User: The target is a RusA family crossover junction endodeoxyribonuclease from Caulobacteraceae.

Target sequence: MTTTTSKSANALSAVLPFDPVPSPRPRVAVRGKFPTVYMPTDYMDWKKAVAAYVQDAGLSAPEGLFEAPVALDLVCHVERPKTSKLLYPKPDADNYAKSVMDAFNDSGRLWKDDCQVHDLRVRKRWAEGEPGVSFTLTYET

Starting nanobody, numbered sequentially along the chain: EVQLVESGGGLVQTGDSLRLSCAASGSALSLLPVAWFRQAPGKQRELVARVRFRRPPKYADFAKVRFTISRDTAKQTVYLQMSSLRPEDTAVYYCAVPFGLGTYWGQGTQVTVSS

The predicted pose of the binder on its target:
Amino acid sequence: MTTTTSKSANALSAVLPFDPVPSPRPRVAVRGKFPTVYMPTDYMDWKKAVAAYVQDAGLSAPEGLFEAPVALDLVCHVERPKTSKLLYPKPDADNYAKSVMDAFNDSGRLWKDDCQVHDLRVRKRWAEGEPGVSFTLTYET
Amino acid sequence: EVQLVESGGGLVQTGDSLRLSCAASGSALSLLPVAWFRQAPGKQRELVARVRFRRPPKYADFAKVRFTISRDTAKQTVYLQMSSLRPEDTAVYYCAVPFGLGTYWGQGTQVTVSS
């Protein structure tokens, strides 16, 4: 798998080398007297790994633009299950976008808060090679 | 930065087993894809096996039956268990991890299988 990053004064492009994971519905469990709302452990582990990757790979907002409006463009390259005959990955595209935005938010490096994302494009497709998420962030100057 | 150290290679006889280890340093790589490659003299480097986050491992055809890749996240280590070794398995074995702008490679560990 090849990871590619490009930078300009107000833009950042890279590949997250993780199989895309759609944001799941929160789960509810009864423990003791009260219900508890939680997210599946597998999703939480994925989110932590992506956030750590952003930090460790040195991916960050350009100097002075951490709180700027930002456009996010995502392509989710999803591994086709052997038995699937669909022309596209089944999980909803917005759930894939939600998971990546949550991980980026947790990374603390690409923006202050995901409410800064004023323009969002997400595409999902069967991976032609290694699965991953290609993205471009474009910050307003 | 990621540093990768392979170990476990050596000289063995046909039919023997070996377990290769790939230890990672620097960061939490427990969920990233990690691959073993090998390169025999005069040949191109080829994939042996890859472990991925929450996906079945991928194996080259020659490795599907005889080799097993696994990951120990607590130790930041990936293993390649090789069984029923043959002389054609003789090669330098490398582990590789995608990170940042490219791929980090270890220095390699020599496996030599005598007949």
């Amino acid at each position: 798998m090849t990871t590619t990053t490009s930078k300009s004064a107000n833009a950042l492009s890279a590949v997250l080398p993780f199989d895309p994971v759609p944001s799941p519905r929160p789960r509810v469990a009864v423990r003791g007297k009260f219900p508890t709302v939680y997210m599946p452990t597998d999703y939480m582990d994925w989110k932590k790994a992506v956030a750590a990757y952003v930090q460790d790979a040195g991916l960050s907002a350009p100097e002075g633009l951490f709180e700027a409006p930002v456009a996010l463009d995502l392509v989710c390259h999803v591994e086709r299950p052997k038995t699937s005959k669909l022309l596209y990955p089944k999980p909803d595209a917005d759930n894939y976008a939600k998971s990546v935005m949550d991980a980026f938010n947790d990374s603390g490096r690409l923006w202050k808060d995901d409410c800064q994302v004023h323009d969002l494009r997400v595409r999902k497709r069967w991976a032609e090679g290694e699965p991953g998420v290609s993205f471009t962030l474009t910050y307003e100057t | 930065e990621v540093q990768l150290v392979e170990s476990g290679g050596g000289l063995v006889q046909t039919g023997d087993s070996l377990r290769l280890s790939c230890a990672a340093s620097g960061s939490a790589l427990s969920l990233l894809p990690v691959a073993w490659f090998r390169q025999a003299p005069g040949k191109q480097r080829e994939l042996v096996a890859r472990v991925r986050f929450r996906r079945p491992p991928k194996y080259a055809d020659f490795a599907k039956v005889r080799f097993t890749i696994s990951r120990d996240t607590a130790k930041q280590t990936v293993y390649l268990q090789m069984s029923s070794l043959r002389p054609e398995d003789t090669a330098v074995y490398y582990c590789a991890v995608p990170f940042g702008l490219g791929t980090y490679w270890g220095q390699g560990t020599q496996v030599t299988v005598s007949s």

Advisor: All structures and outcomes here are computed predictions, not measurements, and real binding may differ.

User: What does F53V/F99Y do?

Advisor: This mutant is predicted to bind more weakly, so the starting design stays the reference. The binder's Phe53 in CDR2 rests against target Trp46, and its Phe99 in CDR3 against target Tyr53, Asp56 and Ala57. Valine removes one ring and tyrosine adds a hydroxyl to the other, but the mutant has no reliable placement to show which matters.

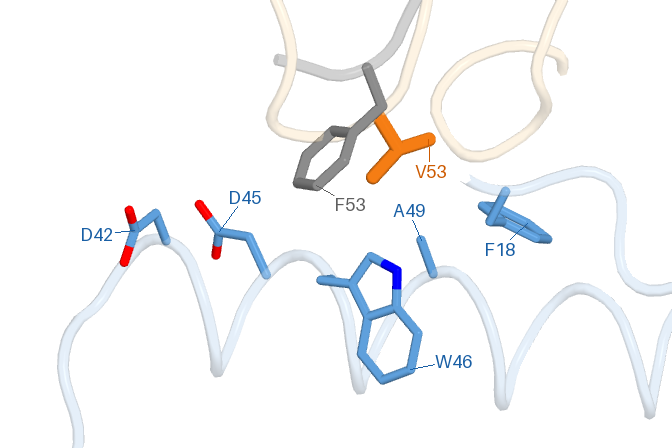
F53V near target Phe18, Trp46 and Ala49, with old side chains gray, new ones orange and target residues blue. Only one of the repeated predictions is pictured each time, with dashes for its possible hydrogen bonds; the text follows the consensus of the predictions, so the two can differ.

User: How about L32G/L101Q?

Advisor: Computed binding goes up, and this becomes the reference. In CDR3, Gln101 keeps leucine's contact with target Thr5, reaches Leu12 and hydrogen-bonds to the Ser13 backbone, which leucine's side chain cannot do. In CDR1, Gly32 largely gives up leucine's contacts with target Phe18 and Tyr53. That may let the loop resettle: binder Leu31 now meets target Phe18 and Ala52, and binder Ser27 hydrogen-bonds to target Asp56.

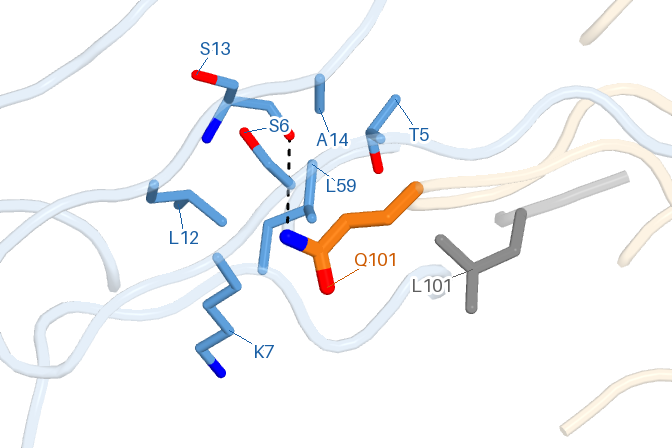
L101Q beside target Thr5, Leu12 and Ser13.

User: And S27D/G100I/G102Q?

Advisor: The modelled interaction gets much weaker, with no dependable binding position. Aspartate replaces the serine bonded to target Asp56, possibly setting two negative charges together. Isoleucine may crowd the spot where the binder's Gly100 backbone hydrogen-bonds to target Tyr53. Binder Gly102 only grazes target Thr3 in the reference.

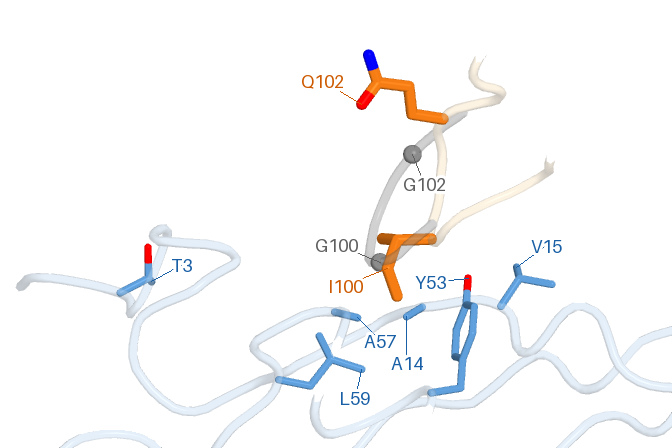
G100I/G102Q with target Thr3, Tyr53 and Ala57.

User: What happens with R50Y/F53W/R55S in CDR2?

Advisor: It is inferior by the score, and its placement is uncertain. In the reference, binder Arg50 and Arg55 form salt bridges with target Glu130 and Asp19, while binder Phe53 lies against target Phe18 and Ala49. Lost charge or the larger ring could be responsible.

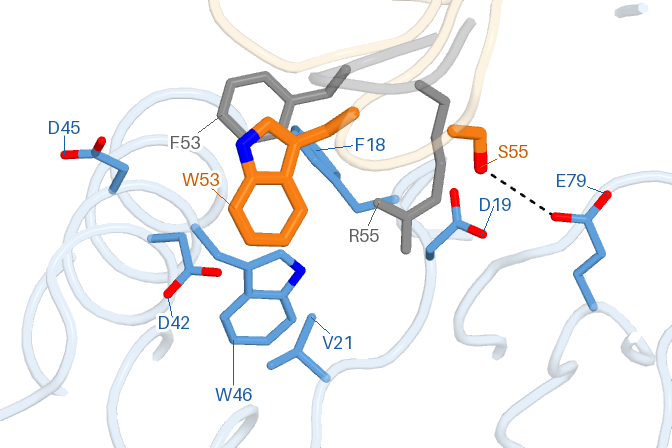
F53W/R55S with target Phe18, Asp19 and Trp46.

User: What about F53A/P98I?

Advisor: These edits are expected to hurt badly, and no trustworthy complex emerges. Alanine removes the ring touching target Phe18 and Ala49. Isoleucine replaces a proline that sits against target Pro17 and probably helps shape CDR3.

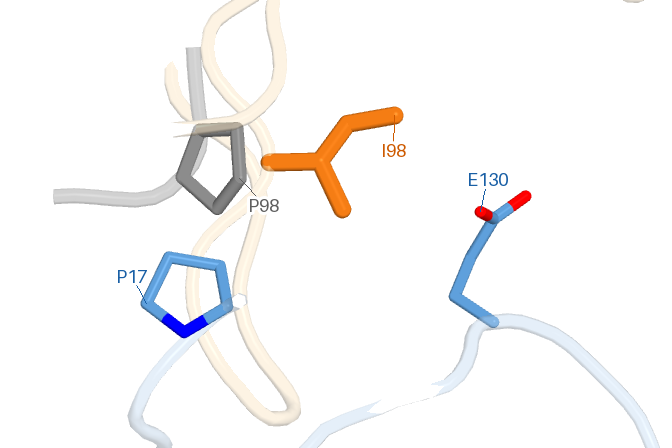
P98I near target Pro17 and Glu130, with the mutant laid onto the earlier design's pose.

User: How does R50S/G102L fare?

Advisor: Computed binding is about unchanged, so the reference stays. Ser50 loses the salt bridge to target Glu130, and Leu102 finds no lasting contact. Binder Lys58 gains a salt bridge with target Glu79, which may compensate. Arg50 therefore looks dispensable here.

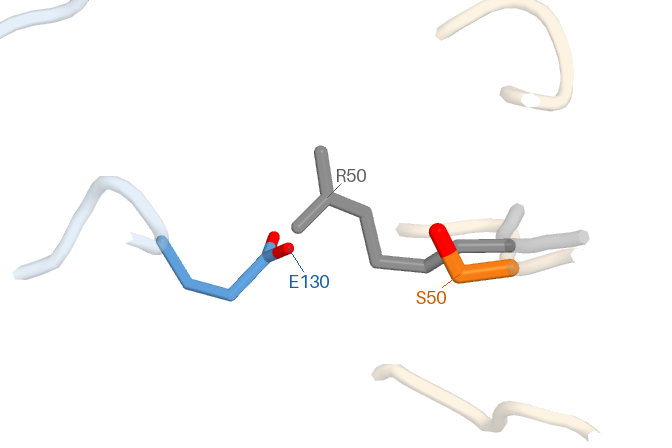
R50S beside target Glu130.

User: What does R54P/G100D give?

Advisor: The mutant is predicted to bind far more weakly and cannot be placed reliably. Proline removes binder Arg54's salt bridges to target Asp42 and Asp45 and restricts the CDR2 backbone. Aspartate puts bulk and charge where glycine approaches target Tyr53.

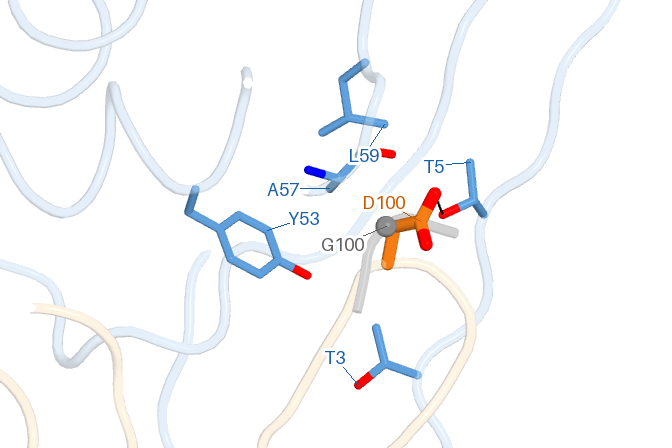
G100D with target Thr5, Tyr53 and Ala57.

User: And R52Q/F53L/G102L?

Advisor: Computed binding drops sharply, leaving the arrangement unresolved. Binder Arg52 bridges target Asp19 and Glu79 and touches Pro131, and neutral glutamine cannot form those salt bridges. Leu53 lacks the ring that meets target Phe18. Since G102L was tolerated alongside R50S, the CDR2 edits are the likelier causes.

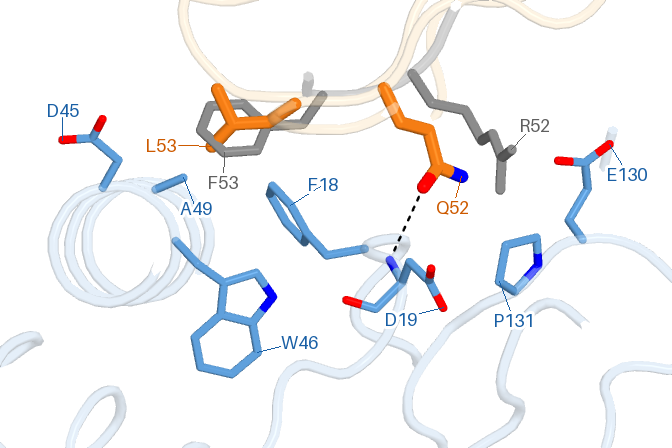
R52Q/F53L with target Phe18, Asp19 and Pro131.

User: What comes of R50H/P98F?

Advisor: It is far inferior by the score, with no clear binding position. Histidine is unlikely to keep the salt bridge to target Glu130, but serine lost that at little apparent cost. Suspicion thus leans toward the bulky phenylalanine replacing proline beside target Pro17.

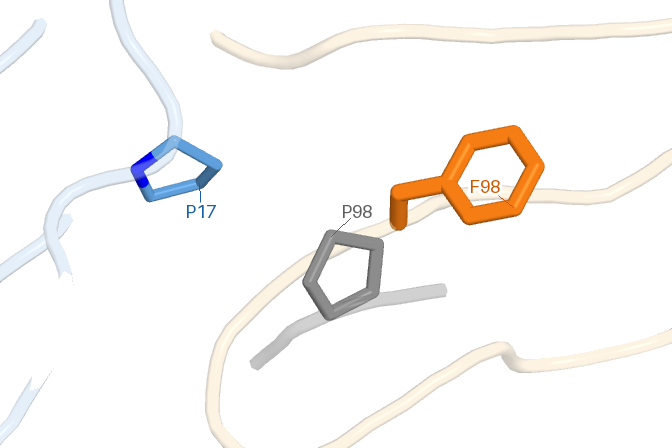
P98F beside target Pro17.

User: How about R55T/P98T/F99M?

Advisor: The modelled interaction weakens greatly, and the fit is undetermined. Three contacts are disturbed together: binder Arg55 with target Asp19, binder Pro98 with target Pro17, and binder Phe99 with the helix bearing target Tyr53. Their effects cannot be separated.

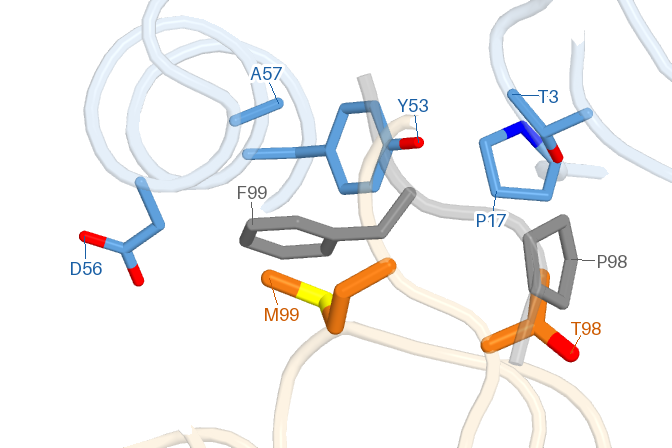
P98T/F99M with target Pro17, Tyr53, Asp56 and Ala57.

User: What about G32D/P33K in CDR1?

Advisor: The pair is expected to hurt a great deal, and yields no credible placement. In the reference, binder Gly32 brushes target Phe18 and binder Pro33 leans on target Pro17. Two charged side chains probably suit this nonpolar patch poorly, and may reshape the loop.

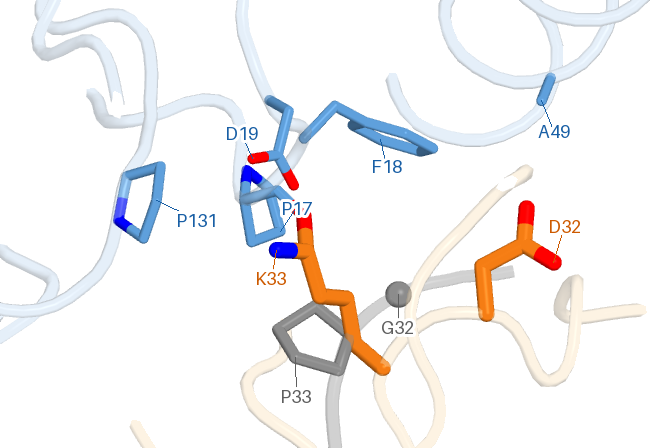
G32D/P33K with target Pro17, Phe18 and Asp19.

User: What does R54Q/F99W do?

Advisor: This mutant is predicted to bind more tightly and becomes the reference. Trp99 covers the same target residues as phenylalanine, Tyr53, Asp56 and Ala57, perhaps more fully with its larger ring. Gln54 trades salt bridges with target Asp42 and Asp45 for a hydrogen bond to the Asp42 backbone, so that charge appears unnecessary. Binder Lys58 also pairs with target Glu79, while binder Leu31 leaves target Phe18.

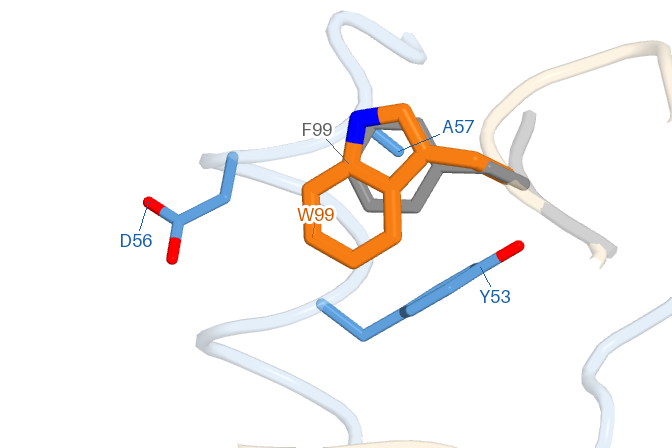
F99W against target Tyr53, Asp56 and Ala57.

User: And L29V/L31Y/P56K?

Advisor: It is superior by the score and takes over as the reference. Where binder Leu31 touches target Ala52 and Tyr53, Tyr31 spans Phe18, Lys48, Ala49 and Ala52. The small alanines plausibly leave room for a broad ring. Binder positions 29 and 56 make no steady contact before or after, so tyrosine is the likeliest contributor. The gain comes despite binder Phe53 leaving target Trp46 and binder Pro98 leaving target Pro17.

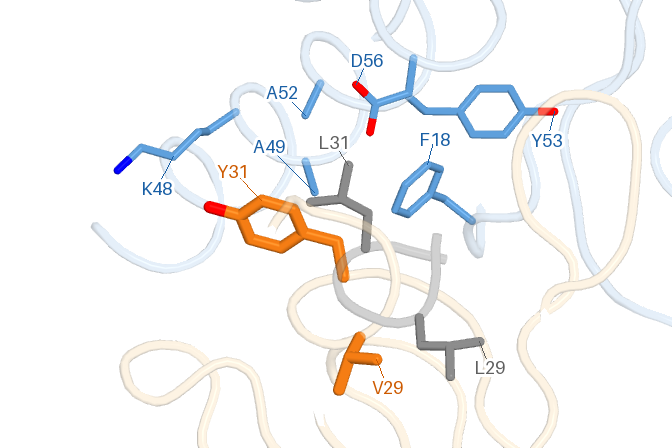
L29V/L31Y with target Phe18, Lys48, Ala49 and Ala52.

User: What happens with R52Y/G100Y?

Advisor: Computed binding falls steeply, and the binder shifts position. Its Tyr52 touches target Pro17, Phe18 and Pro131 and hydrogen-bonds to Glu130, but arginine's salt bridges to Asp19 and Glu79 are gone. Its Tyr100 keeps the backbone bond to target Tyr53 and adds Thr5, Ala14, Ala57 and Leu59. The new contacts apparently cannot make up for the lost charge pairing or the displacement.

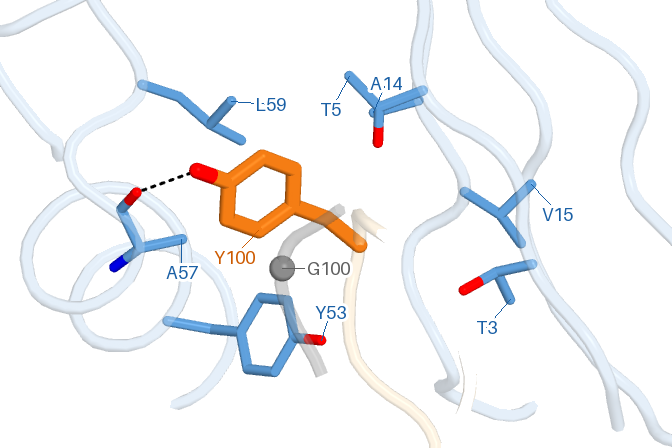
G100Y with target Thr5, Ala14, Tyr53 and Leu59, with the old binder laid onto the new pose.

User: How does Y31L/Q101I fare?

Advisor: The modelled interaction gets weaker. Leu31 retains only target Ala49 from tyrosine's broad footprint. In this reference, binder Gln101 hydrogen-bonds to target Thr5 and the Ala57 backbone, whereas nonpolar isoleucine makes no stable contact. Both losses probably count, even though binder Phe53 regains target Trp46.

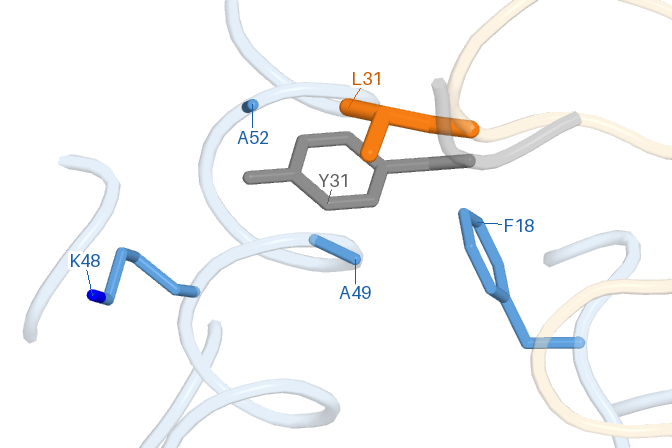
Y31L with target Phe18, Lys48, Ala49 and Ala52.

User: What about W99F/T103I?

Advisor: The mutant is predicted to bind more weakly. Binder Trp99 here touches target Phe18, Tyr53 and Asp56 and hydrogen-bonds to Asp56. Phenylalanine keeps the helix contacts and adds Ala57, but misses Phe18 and has no ring NH to donate. Binder position 103 stays out of steady contact either way, so losing tryptophan is the likelier cause.

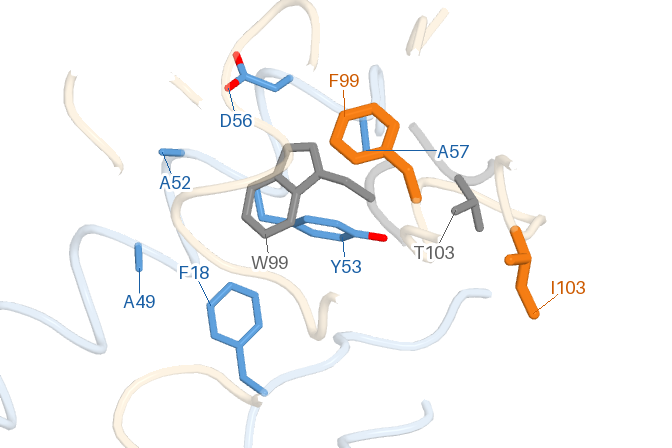
W99F/T103I with target Phe18, Tyr53, Asp56 and Ala57.

User: Which design is best overall?

Advisor: The one carrying L29V/L31Y/L32G/R54Q/P56K/F99W/L101Q. It is predicted to bind far more tightly than the start, with a confidently modelled interface.

Its sequence is: EVQLVESGGGLVQTGDSLRLSCAASGSAVSYGPVAWFRQAPGKQRELVARVRFQRKPKYADFAKVRFTISRDTAKQTVYLQMSSLRPEDTAVYYCAVPWGQGTYWGQGTQVTVSS

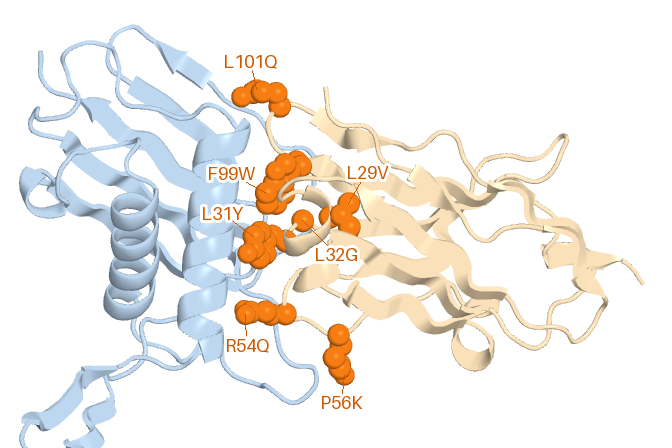
The whole final complex, with the target pale blue, the binder pale orange and side chains that differ from the start as orange spheres.

User: What does this target want from a binder?

Advisor: The predictions favor aromatic rings over target Phe18 and the neighboring helix: binder Tyr31 by Ala49 and Ala52, Phe53 by Asp45 and Ala49, and Trp99 by Tyr53 and Asp56. They favor positive side chains, binder Arg52, Arg55 and Lys58, facing target Asp19 and Glu79, while charge at binder positions 50 and 54 seems optional. Glutamine suits binder position 101, where it can hydrogen-bond to target Thr5 and nearby backbone.

They also favor keeping the binder's Gly32, Pro33, Pro98 and Gly100. What they suggest avoiding is charge at binder positions 32 and 33, any replacement of Pro98, bulk at 100, and loss of Arg52 or Phe53. Every mutant combines edits, so these preferences for single positions remain inferences.